# Minibinder variants against a Leptospira CoA-binding domain-containing protein

The binder covers a patch of loops and helices on a CoA-binding domain-containing protein from Leptospira. Leucine, isoleucine, proline and cysteine offer nonpolar surface there, alongside exposed backbone and positively charged side chains.

Target sequence: MNVADSEIKSLLTSYQNITVYGLSNDPSKPSHYVPVYIRDKGWGVVGTYPKEHSVGGFTIYKSLKDVPKENRKFIDVFRSSDKIPEVIDEILSLGGTEVIWLQLGIYHPEAEKKAEEAGIRVVSNRCLIIEHRNYF

Starting minibinder, 75 residues: QNLTPAQYRRQMMARMREMKRKMEQGSPEYMRELRQAMRNGEIRRGARYANEENEDVGDAFHRLYLQVYDALLAQ

Structure prediction before any mutation:
Amino acid sequence: MNVADSEIKSLLTSYQNITVYGLSNDPSKPSHYVPVYIRDKGWGVVGTYPKEHSVGGFTIYKSLKDVPKENRKFIDVFRSSDKIPEVIDEILSLGGTEVIWLQLGIYHPEAEKKAEEAGIRVVSNRCLIIEHRNYF
Amino acid sequence: QNLTPAQYRRQMMARMREMKRKMEQGSPEYMRELRQAMRNGEIRRGARYANEENEDVGDAFHRLYLQVYDALLAQ
């Protein structure tokens, strides 16, 4: 079950640490400027990127498995919709994730349902900047 | 004359809904529109990575959507 609008504020109040899946070093991309925005609001933000990669002001891991469990509870995903099944399978294999946030333009109903059936709350096709501005 | 603040807000909200609908439908026409906007500088292109494809259309969509949202808030 996807997170209802009424639950978005509660979700954003309950979690102040996230992992950004696909945190980019390119300032022009949402996978960079969204993480910068939310870090500037006081959240703890780390990222993953599958290749050698440096982004000033962020700790970047090569893979989710390397991210401390306390930082993997809320995963903010910047991957195209066709990649979401494998991202969700990876998340499920590691366990410990409570929230998956698929950014604006990213959605995959079948993979989302799989995560929801495993007890994970899924937000899809929403911009974290917009939602944060709406409530804070 | 010009739009009232309420009319402007309604117009921008409608534009945002339409953009989201087109993106979800995967319209070839809209995808071309987004790529053209990147070419014209209306949407800043991301850095080109050696072994990656060109800027994702999703990135372009996200940026344009935020631009419309920011225009809405400027009212």

At the start, binder helix 4 lays F61, H62, Y65, L66 and Y69 across a strip that includes target P30, L104, C127 and I130. From binder helix 1, K20 and E24 hydrogen-bond to target N125. All structures and binding changes here come from a model's assessment of each variant, not from measurement.

## R9A and Y69W

The predicted effect of R9A with Y69W is strongly positive. Binder position 9 has no lasting target contact before or after, while W69 keeps the tyrosine's contact with target I130 but loses R133. The binder adopts a different pose, with helix 3 against the target loops. These contacts do not reveal which mutation is responsible, and both enter the running best.

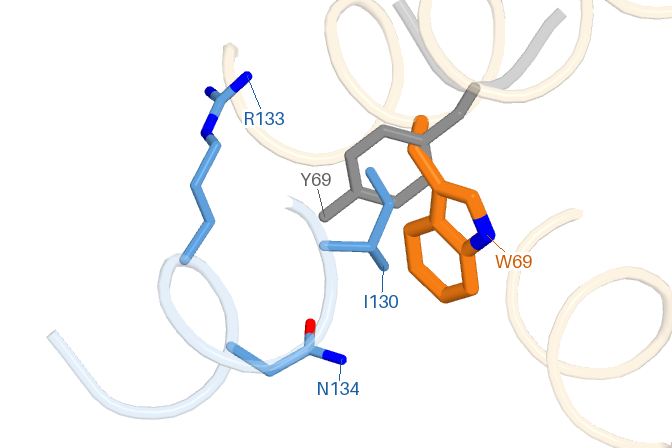
Y69W beside target I130, R133 and N134, with the old side chain gray, the new one orange and target residues blue. Dashes in these pictures mark polar contacts in a single prediction; the text counts only contacts that most of the models share.

## Y65V and L73W

Together, Y65V and L73W are predicted to be harmful. Binder Y65 rests on target L104, whereas the shorter valine only grazes I130. Binder position 73 meets target R133 either way. Lost packing around target L104, which binder R44 also leaves, may explain the decline. Neither mutation is kept.

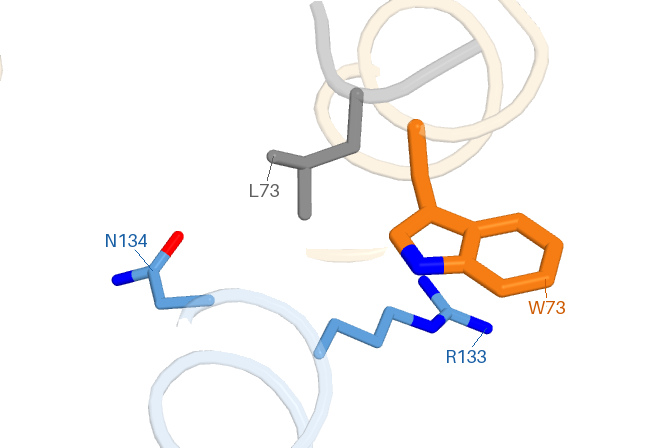
L73W beside target R133 and N134.

## A47S and H62N

A47S with H62N has a strongly negative predicted effect. In the running best, binder A47 touches target L104, and H62 sits among target P30, L104 and C127. The variant cannot be placed reliably. Small polar side chains plausibly suit this nonpolar patch poorly, though their separate effects are unknown.

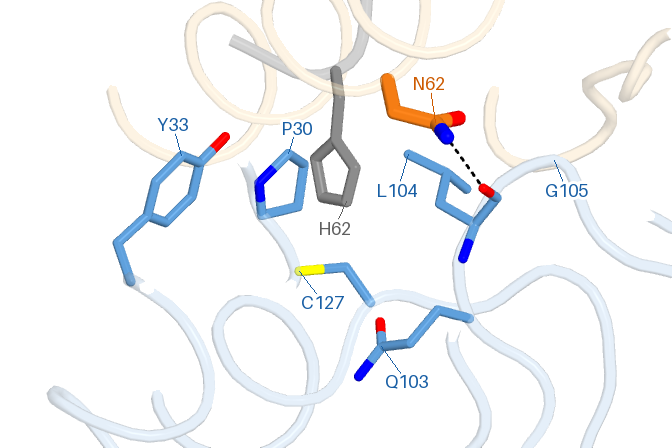
H62N among target P30, L104 and C127.

## N51Q and H62M

The design carrying N51Q and H62M has a negative predicted effect. Binder Q51 still touches target G105 but lacks the asparagine's hydrogen bond to its backbone. M62 meets the same target residues as histidine, while helix 3 trades several contacts. The cost could lie in either mutation, and both are dropped.

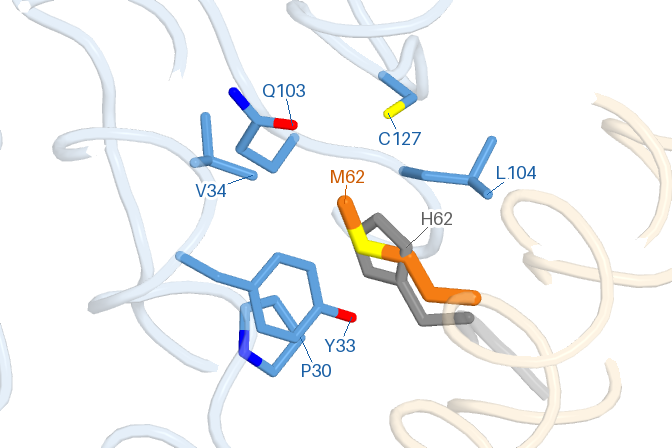
H62M with target P30, Y33, L104 and C127.

## H62L and Y65A

H62L plus Y65A is predicted to be very harmful. Both original rings lie against target L104, and without them the model finds no convincing arrangement. Since both replacements are nonpolar, the patch seems to need size and shape as well as hydrophobicity.

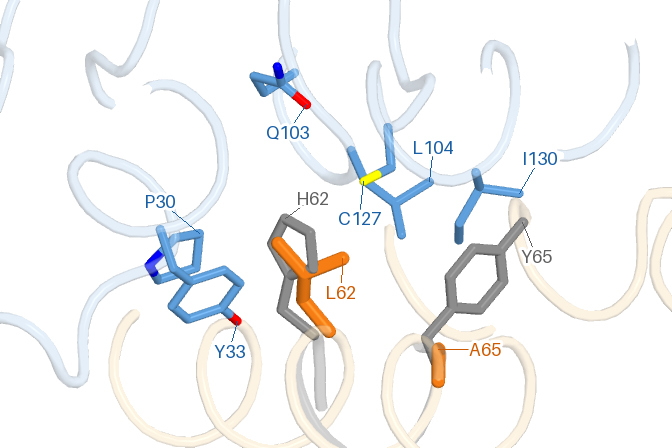
H62L and Y65A near target P30, L104, C127 and I130.

## R44Q and R48Q

R44Q and R48Q are predicted to be harmless, leaving the running best unchanged. Binder Q44 retains a backbone hydrogen bond to target N125, giving up packing on L104 and R126 but also removing a like charge near R126. Binder Q48 still touches target Y107, without the arginine's hydrogen bonds. Reduced repulsion and a new salt bridge from binder R39 to target D5 may balance the losses.

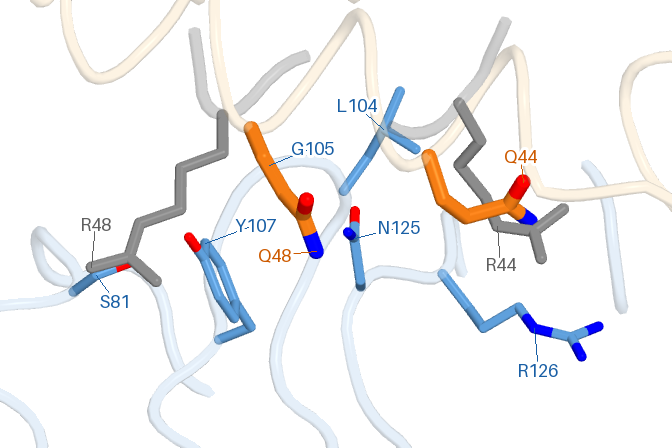
R44Q and R48Q near target S81, Y107, N125 and R126.

## E55K

The predicted effect of E55K is neutral, and it is not carried forward. A salt bridge with target K29 gives way to two neighboring positive charges. That would ordinarily be unfavorable, so this pairing appears to contribute little.

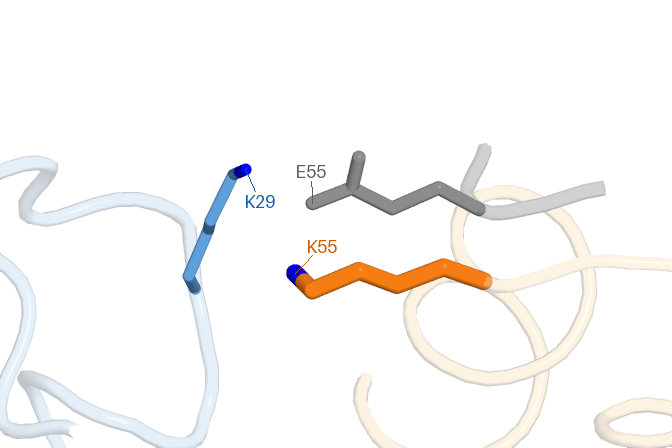
E55K beside target K29.

## R48I and N51D

For R48I with N51D, the predicted effect is sharply negative. In the running best, binder R48 hydrogen-bonds to target S81 and the Y107 backbone, and binder N51 to the target G105 backbone. The variant has no dependable pose. Isoleucine cannot make the arginine's side-chain bonds, and aspartate replaces an amide donor with a charge, so either could unsettle the fit.

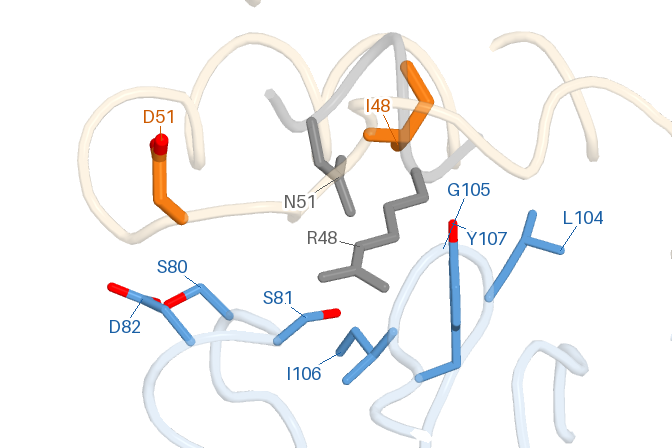
R48I and N51D near target S81, G105 and Y107.

## W69Y

W69Y is predicted to be helpful and joins the running best. The restored tyrosine keeps target I130, regains R133 and hydrogen-bonds to N134, suggesting that a ring with a polar tip suits this helix. Helix 3 contacts also shift, with binder E52 gaining a hydrogen bond to target Y107.

This design differs from the start only by R9A, which therefore accounts for the earlier gain. With no stable contact of its own, that mutation presumably acts indirectly.

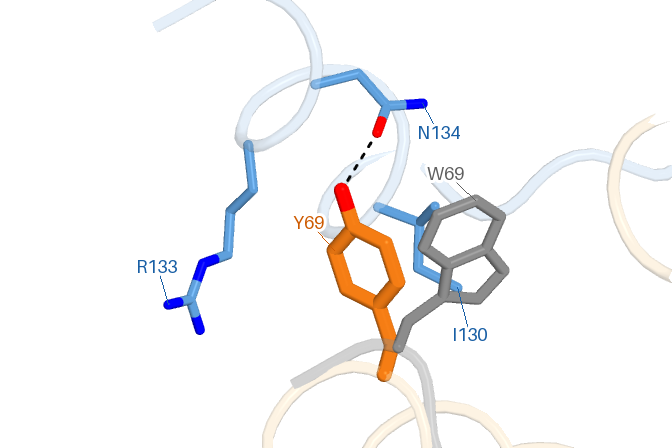
W69Y beside target I130, R133 and N134.

## A47M and L66F

Combining A47M and L66F is predicted to be severely harmful. Binder A47 lies against target L104, and L66 fits among target Y33, C127, I129 and I130. With both enlarged, the binder's placement becomes uncertain, perhaps through crowding at one or both sites.

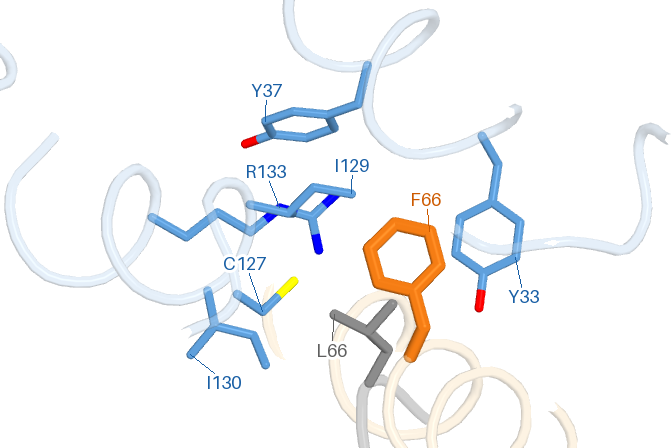
L66F among target Y33, C127, I129 and I130.

## N51Y and E52D

N51Y with E52D gives a large negative predicted effect. Beforehand, binder N51 touches target G105 and E52 hydrogen-bonds to target Y107; afterward, no credible complex emerges. Tyrosine may be too bulky beside the loop, or aspartate too short to keep the bond.

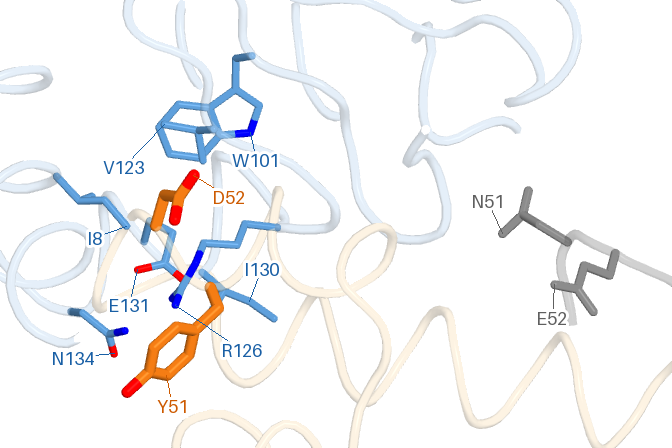
The N51Y and E52D variant laid onto the earlier design's pose, with target residues including W101, V123, R126 and I130.

## Y30A and L66V

The predicted effect of Y30A with L66V is positive, and both enter the running best. Binder position 30 has no persistent target contact in either form. V66 keeps target I129 and I130 while releasing Y33 and C127, and binder N51 regains its hydrogen bond to the target G105 backbone. A smaller side chain may let the binder settle better, but an indirect effect of Y30A is also possible.

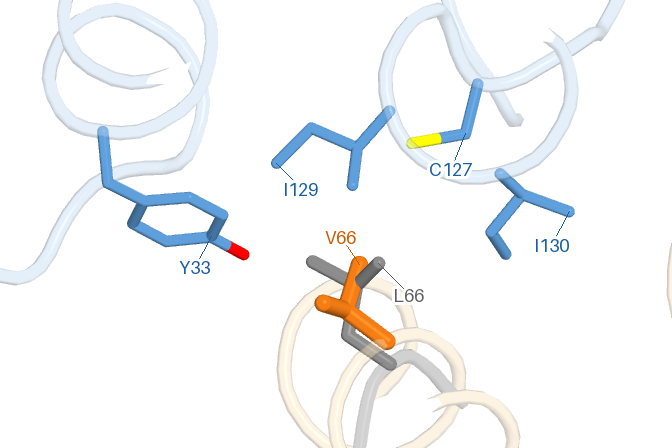
L66V among target Y33, C127, I129 and I130.

## N51Q and D70E

N51Q and D70E are predicted to be harmless but are not retained. Binder E70 preserves the salt bridge to target R133. Q51 stays against target G105 without the hydrogen bond, so that bond appears dispensable here. This hints that H62M caused the earlier loss with N51Q, although the backgrounds differ.

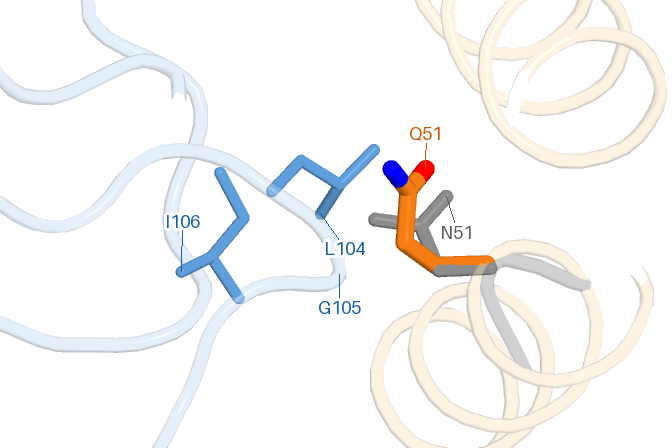
N51Q beside target L104, G105 and I106.

## R44W and H62W

Introducing R44W and H62W is predicted to be highly harmful. Binder R44 lies along target N125 and R126, while H62 nestles among target P30, L104 and C127. The model cannot seat the variant with confidence. Tryptophan may overfill the histidine's site, though R44W could contribute.

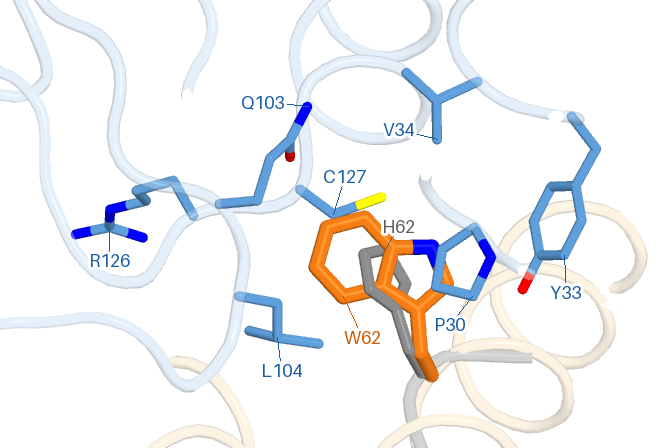
H62W among target P30, L104, R126 and C127.

## Y65M

On its own, Y65M has a negative predicted effect. Methionine reaches target L104 and I130 just as tyrosine does, so the contacts alone do not explain the loss. A broad, rigid ring may cover them better than a flexible chain.

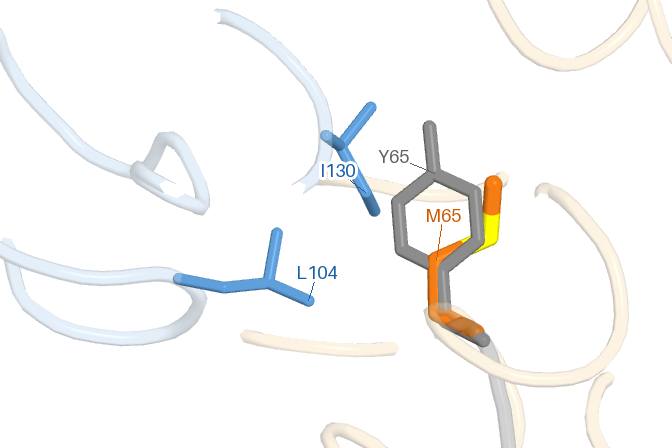
Y65M beside target L104 and I130.

## R44Y and Y65M

R44Y with Y65M is predicted to be neutral, and the running best stands. Binder M65 again touches target L104 and I130. Y44 keeps its backbone hydrogen bond to target N125, adds packing on L104 and meets R126 without a like charge. Because Y65M alone is predicted to be harmful, R44Y appears to compensate, possibly through that packing and reduced repulsion.

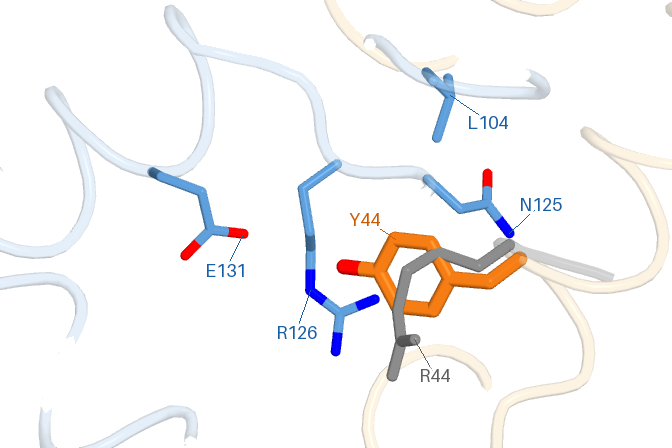
R44Y near target L104, N125 and R126.

## The overall best and what the target favors

The best design carries R9A, Y30A and L66V. Their combined predicted effect relative to the start is strongly positive, and the interface is modelled with confidence.

Final sequence: QNLTPAQYARQMMARMREMKRKMEQGSPEAMRELRQAMRNGEIRRGARYANEENEDVGDAFHRLYVQVYDALLAQ

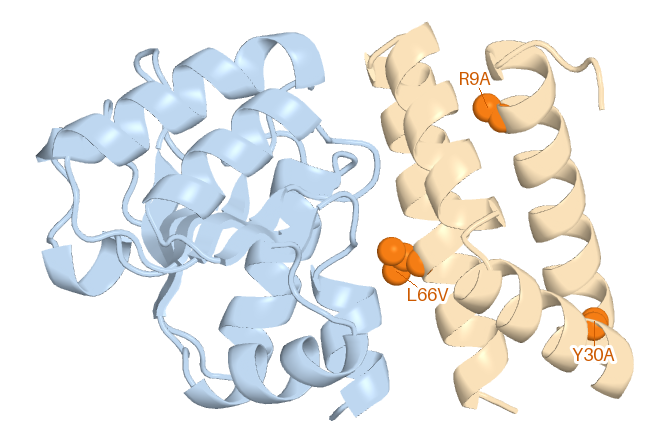
The final complex, with the target pale blue, the binder pale orange and side chains that differ from the start as orange spheres.

The predictions favor a binder whose helix 4 covers the nonpolar strip with well-fitted side chains. That means histidine at 62 against target P30, L104 and C127, tyrosine at 65 over target L104 and I130, and a compact aliphatic residue at 66 against target I129 and I130. At binder position 69, tyrosine is preferred to tryptophan and reaches target R133 and N134.

On binder helix 3, the favored arrangement has a small A47 against target L104, an amide at 51 beside target G105, and E52 bonding to target Y107. Binder position 44 bonds to target N125 through its backbone and accepts arginine, glutamine or tyrosine in the combinations tried, while the charge at 55 seems to matter little. Away from the interface, alanine is favored at binder position 9 and, together with V66, at 30.

The predictions argue against replacing the binder's ring at 65. From paired mutations only, they also caution against replacing H62, enlarging 47 and 66 together, or placing a charge or bulky ring at 51.